The target is cyclic pyranopterin monophosphate synthase.

Target sequence: MSGLTHFDESGRAHMVDVSEKPVTARVAVARGAVKMSAETLALVTEGRAEKGDVLGVARLAGIMGAKRTADLIPLCHPLPITKVALELTADPALPGVVVEATVKTGGQTGVEMEALTAVSVACLTIYDMVKAVEKGMEITGIRLLLKEGGKSGRFEASA

Starting binder: ETFIERNFKIIEYQDGGETKYKVVFLADNKPANPIVKDKELAEKLLAMALELYEAGEFMEWSN

Backbone model:
Amino acid sequence: MSGLTHFDESGRAHMVDVSEKPVTARVAVARGAVKMSAETLALVTEGRAEKGDVLGVARLAGIMGAKRTADLIPLCHPLPITKVALELTADPALPGVVVEATVKTGGQTGVEMEALTAVSVACLTIYDMVKAVEKGMEITGIRLLLKEGGKSGRFEASA
Amino acid sequence: ETFIERNFKIIEYQDGGETKYKVVFLADNKPANPIVKDKELAEKLLAMALELYEAGEFMEWSN
């Protein structure tokens, strides 16, 4: 059954402590991007950034952002997040880095703000790490792509 | 230092004439954080790994 594919490496790490709710798991996916020159993007992808692995550091910062969303967004409450996954992808056509965050919880409240915060913090971290090379980078396109679970059903953004 | 702080260490190494840092699991040297070129950044990444580990949300890193 495809349900097993929802428990990848991160999900396997949390399988033992996941307390399923009778209702549904809550999932949100958000996306954003950091637009930069092709030269700056090459510096990032070739590992030539002065501080090191830009995308790896940004991924960790985004995970922490999702977990600290309630500290930053006044109407958000702490949630028992069961998964935070970020994919950061170089896009030569943009040019830039596309950031996508998937957040899951078993709680009664959706996690769209956690996904949006994760993307936002990851984008800020990319900017911070390479701003010495290009201060004119643009963080853009931060939006919700998918919200699923709970009684009100599914939202999915148009391509 | 707590027991949890000793589960990770920072390894300084040379690669292509550059000094690099990685945070690894003490027990098996698997990567716990991304590779960086700044010791202070590596120390901050160690602190983040410890925070996730103490919350029971530890994650393995791969570059």

All structures and binding effects described here were predicted by computation rather than measured.

In terms of predicted binding, L45→E was a large step backward from the reference, the best design so far and at this point the starting binder. In binder helix 2, L45 had rested against target V57 and L60. With glutamate, no reliable pose emerged, probably because this hydrophobic surface could not accommodate a buried charge.

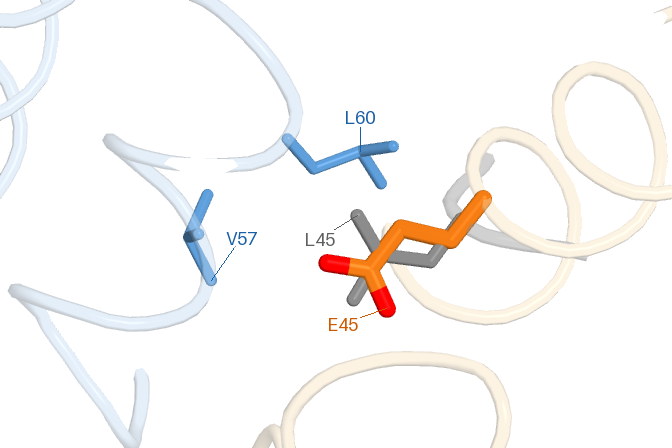
L45→E beside target V57 and L60, with the old side chain in gray, the new one in orange and target residues in blue. In every panel, a dashed line is a polar contact in that particular model; only those that persist from model to model count as bonds in the text.

The modelled affinity of the I35→M + L45→F variant came out behind the reference. M35, in binder strand 3, kept its backbone hydrogen bond to target D53 and touched G52, while F45 added target G56. The pose shifted, costing binder P34, K37 and D38 some packing. Extra bulk may have displaced the binder, though neither mutation was tested alone.

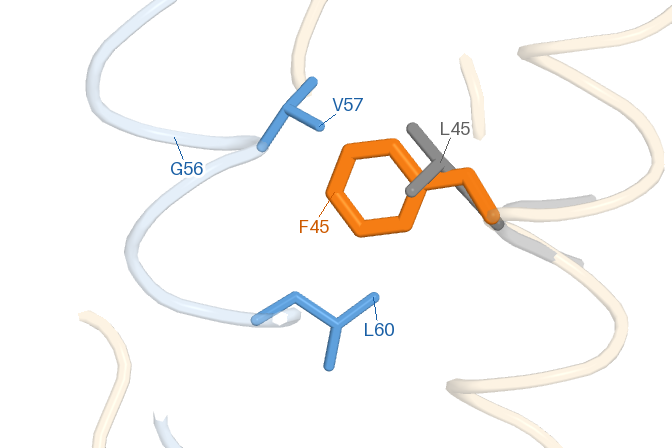
L45→F with target G56, V57 and L60.

The predicted interface for L52→Y was about as good as that of the reference. This helix 2 position kept target M64 and K67 and added I63. As the pose moved, the binder's C-terminal loop gained contacts with target L60, K83 and V84, but binder P34, D38 and E51 lost packing, perhaps cancelling the benefit.

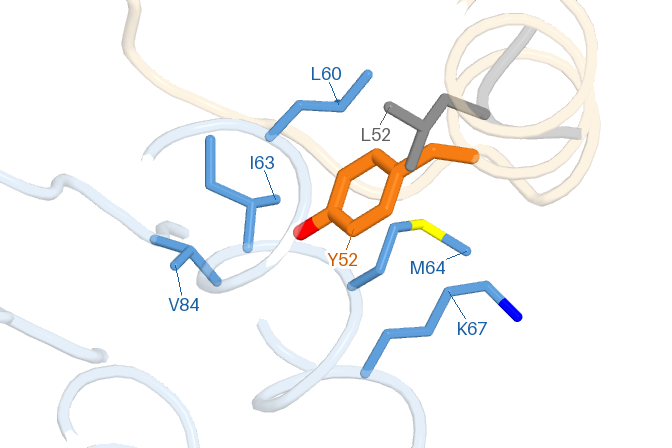
L52→Y among target L60, I63, M64, K67 and V84.

With L41→A, the binder was predicted to hold the target less firmly. L41 in helix 2 had leaned on target V57, which alanine seemed too short to reach. The binder shifted, and its D38 lost a salt bridge to target K51.

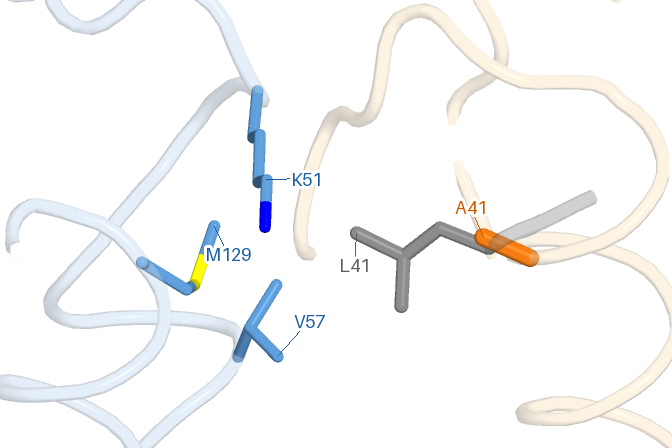
L41→A near target K51, V57 and M129.

For computed binding, E51→L was neither a gain nor a loss. Leucine preserved this helix 2 position's contact with target M64 but gave up the salt bridge to R68. In the shifted pose, binder S62 hydrogen-bonded to the backbone of target L86, which may have compensated.

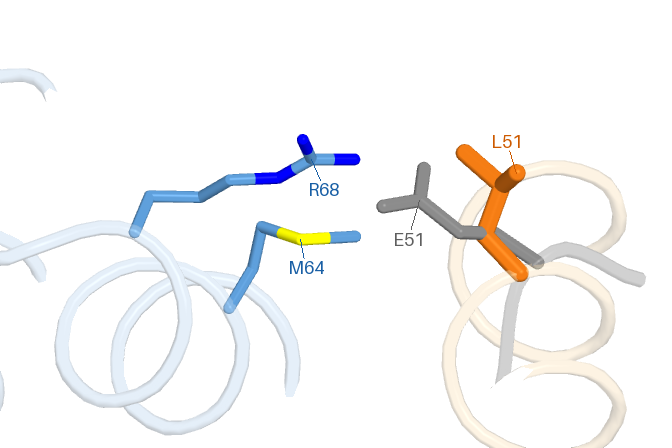
E51→L beside target M64 and R68.

Set against the reference, the L41→G variant fell behind in predicted affinity. Glycine removed the side chain that had met target V57, and the complex could not be modelled with confidence. Glycine can also destabilize a helix, but the similar result with alanine pointed to lost hydrophobic packing as a shared cause.

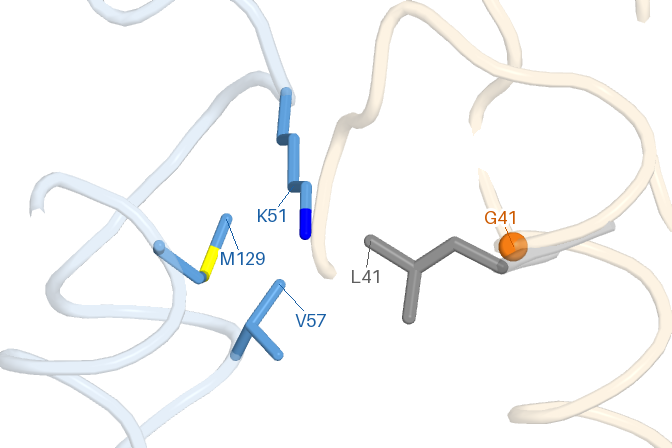
L41→G near target K51, V57 and M129.

The computed interface for I35→V was better than that of the reference, and the mutation was carried forward. The backbone hydrogen bond to target D53 persisted, while the pose shifted and binder D38 parted from target K51. Both side chains are β-branched and suit a strand, and the contacts did not explain the gain.

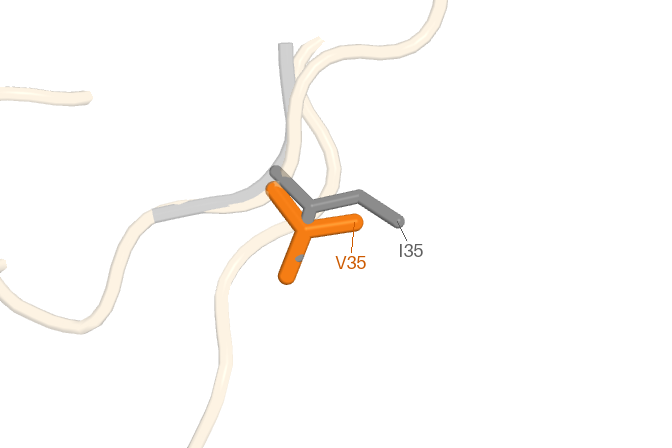
I35→V, with no target residue close enough to be drawn.

With P34→I, the binder was predicted to grip the target far more firmly, and this variant became the reference. Proline in strand 3 had only grazed target D53 and G56, whereas isoleucine lay against G56, V57 and L60. A larger hydrophobic residue, better suited to a strand, plausibly fitted this helix face more closely. Elsewhere, binder A55 gained target K67 and binder F25 lost target L60.

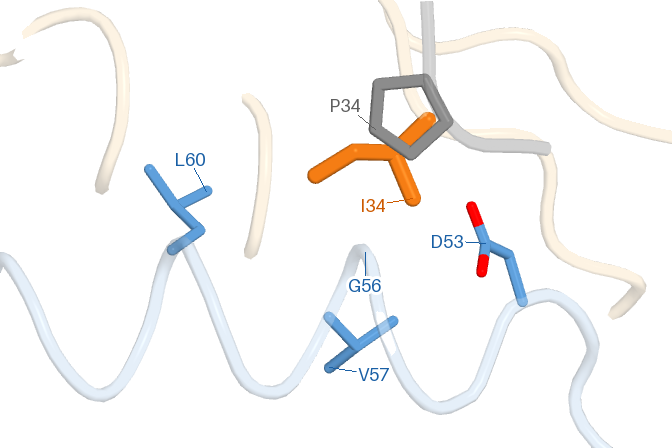
P34→I with target D53, G56, V57 and L60.

In modelled binding, V36→M + M48→Y was a large step backward. V36 in strand 3 had skimmed target K51, G52, D53 and V57, and methionine settled against V57. Y48 in helix 2 met the same target L60, A61 and M64 as before, while binder K37 lost target G52. Crowding was possible at either site, but the two effects could not be separated.

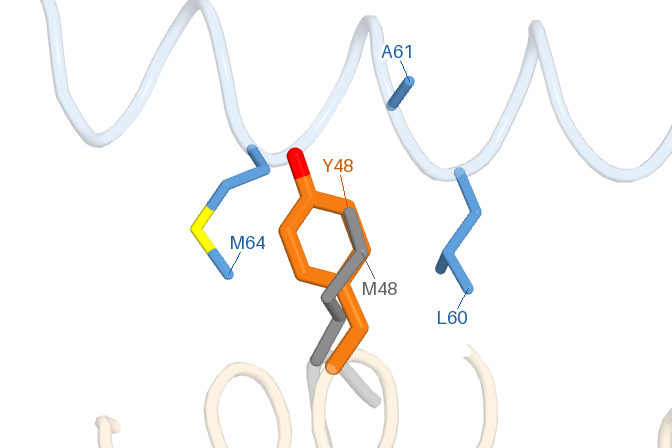
M48→Y against target L60, A61 and M64.

The expected affinity of the A55→Y + E60→Y variant came out even with the reference. Y55 in helix 2 stayed on target K67 and added a hydrogen bond to the L79 backbone. In the C-terminal loop, Y60 retained target V84 and A85 but lost the packing and salt bridge with K83. These changes may have offset each other.

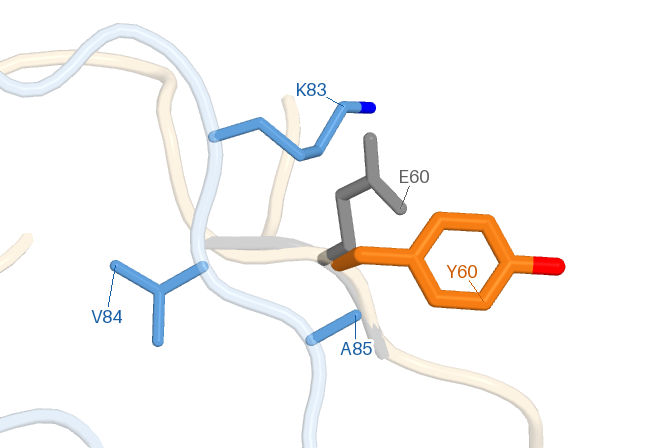
E60→Y beside target K83, V84 and A85.

The modelled interface for F58→I + W61→Y was roughly equal to that of the reference. I58 kept the loop's packing against target T82 and its backbone bond to V84. Y61 lost target I63 but remained on G56, R59 and L60, adding hydrogen bonds to the first two. Most of the loop's contacts survived, which probably explained the tolerance.

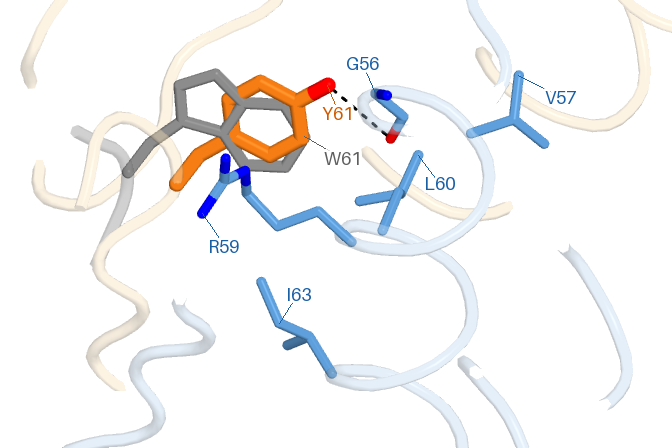
W61→Y with target G56, R59, L60 and I63.

With E57→I + F58→K, the binder held the target more firmly in the prediction, and both mutations entered the reference. Loop residue E57 had made no consistent contact, whereas isoleucine reached target K67 and V84. K58 traded packing against target T82 for K83 and formed backbone hydrogen bonds with T82 as well as V84. The binder's D38 also regained its salt bridge to target K51. Closer pairing with the target strand may have helped, though neither mutation could be credited alone.

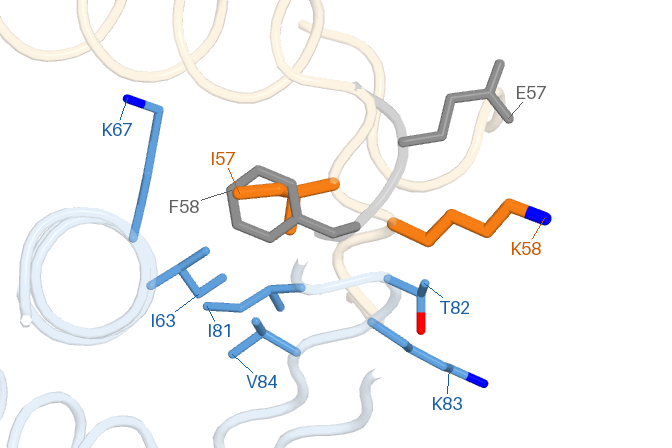
E57→I + F58→K near target K67, T82, K83 and V84.

As to predicted binding, K37→R brought neither gain nor loss. In the binder loop after strand 3, arginine kept the hydrogen bonds to the backbone of target A49 and K51, added one to G47 and lost contact with G52. Either long, basic side chain seemed able to serve this target loop.

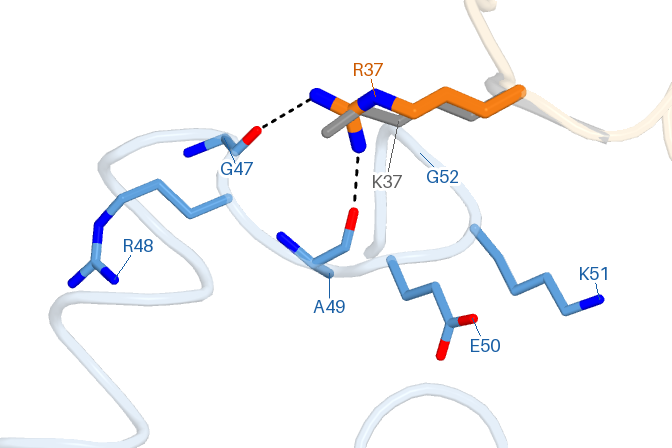
K37→R beside the target loop from G47 to G52.

The computed affinity of the I34→L + L52→F variant came out behind the reference. L34 still touched target G56 and L60, and F52 still touched target L60, I63, M64 and K67. However, binder M48, A55 and I57 lost their contacts with target A61, K67 and V84, respectively. One or both new shapes may have disturbed the surrounding fit.

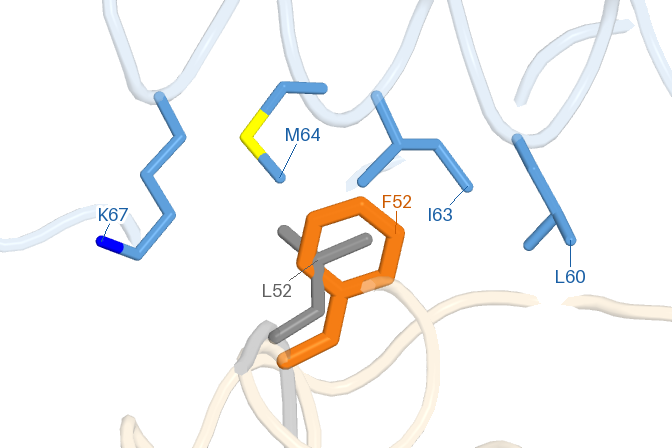
L52→F among target L60, I63, M64 and K67.

The predicted interface for V36→W was worse than that of the reference. Tryptophan pressed against target K51, G52, D53 and V57, which valine had only brushed, and reached M129. Binder K37 exchanged target A49 and G52 for E50, and binder D38 lost its salt bridge. The large ring apparently made its contacts at the expense of the adjoining loop.

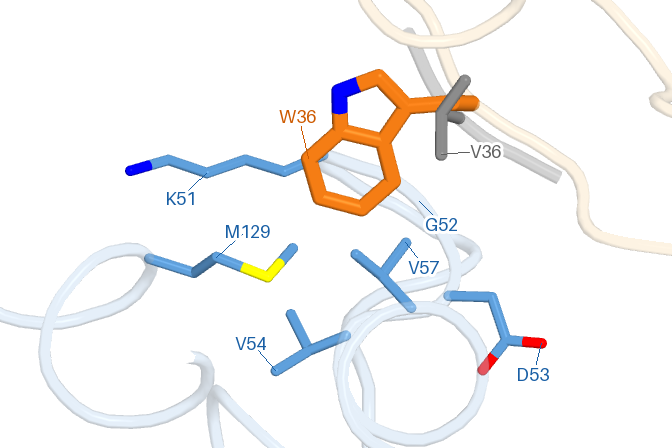
V36→W with target K51, G52, D53, V57 and M129.

With D38→E, the binder was expected to hold the target just as firmly. The longer loop side chain touched target K51 but no longer formed the salt bridge, suggesting that this charge pair contributed little.

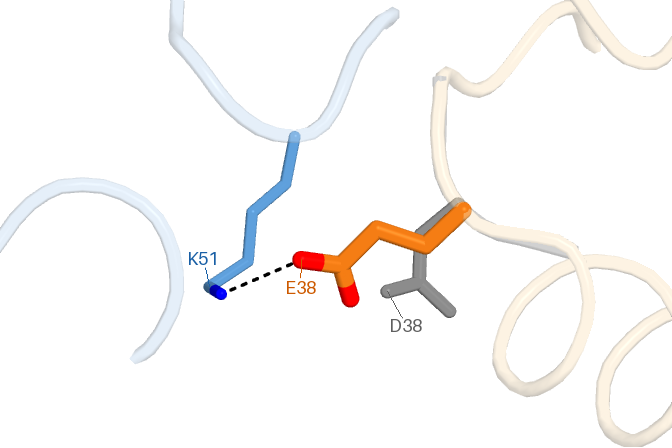
D38→E beside target K51.

In terms of computed binding, P31→I was no better or worse than the reference. Neither residue at this strand 3 position engaged the target consistently, so isoleucine presumably had no surface to cover, unlike at position 34.

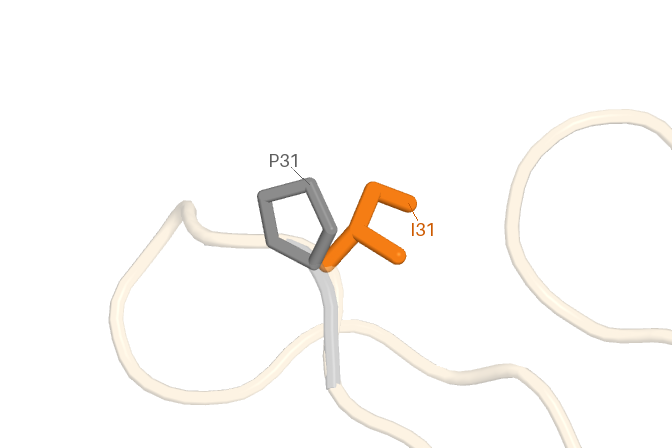
P31→I, with no target residue near enough to be shown.

The predicted affinity of the K37→H + S62→E variant came out even. H37 kept the backbone pairing with target K51, and its other hydrogen bond moved from A49 to E50. Near the binder's C-terminus, E62 lost a backbone hydrogen bond to target R59 and sat close to the like-charged target E87. Any repulsion was evidently small or offset.

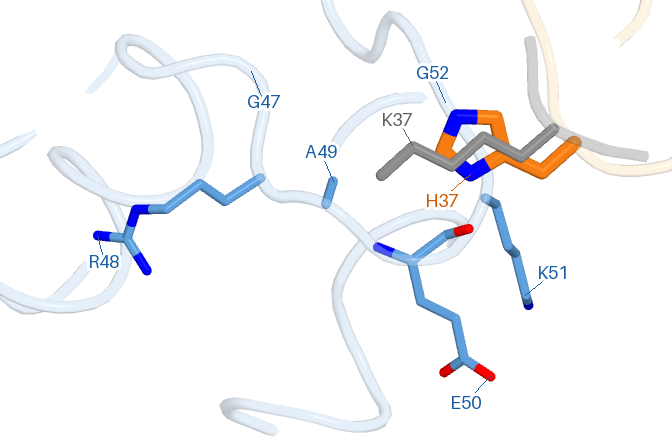
K37→H beside the target loop from G47 to G52.

The modelled interface for I57→W was on a par with that of the reference. Tryptophan kept target K67 and V84 and added A66, L79 and T82, but binder M48, E51 and L52 each lost some packing. Gains in the loop may have been balanced by losses along helix 2.

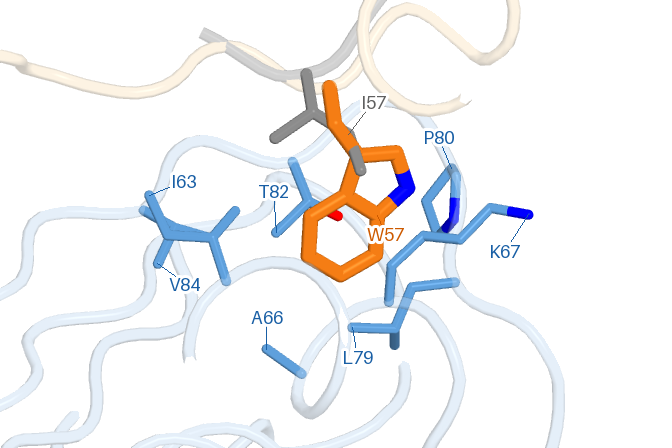
I57→W among target A66, K67, L79, T82 and V84.

The best design overall carried P34→I + I35→V + E57→I + F58→K. It was predicted to bind far better than the starting binder, with a confidently modelled interface.

Final binder: ETFIERNFKIIEYQDGGETKYKVVFLADNKPANIVVKDKELAEKLLAMALELYEAGIKMEWSN

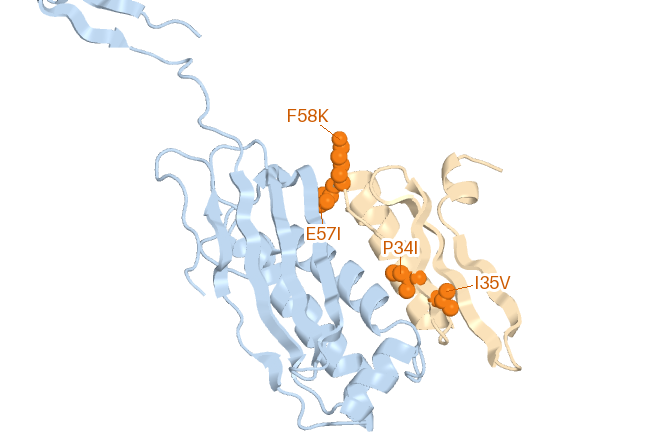
The final complex, with the target in pale blue, the binder in pale orange and side chains that differ from the start as orange spheres.

The predictions favored hydrophobic cover for the target helix face formed by G56, V57, L60, I63 and M64. On the binder, this meant isoleucine at 34, leucine at 41 and 45, methionine at 48 and leucine or tyrosine at 52, with M59 and an aromatic residue at 61 alongside. Backbone hydrogen bonds secured both flanks: binder 35 and 37 paired with target D53 and K51, and binder 58 and 60 with the target strand at T82 and V84. Valine was preferred at 35, as was a hydrophobic residue at 57 together with lysine at 58. Individual salt bridges from binder 38, 51 and 60 appeared dispensable, and position 37 accepted several hydrogen-bond donors.

The predictions disfavored a negative charge at binder 45, very small residues at 41 and tryptophan at 36. Aromatics at 45 and 48 also warranted caution, although they were tried only alongside other mutations. Larger side chains that added contacts while dislodging their neighbors brought no predicted gain.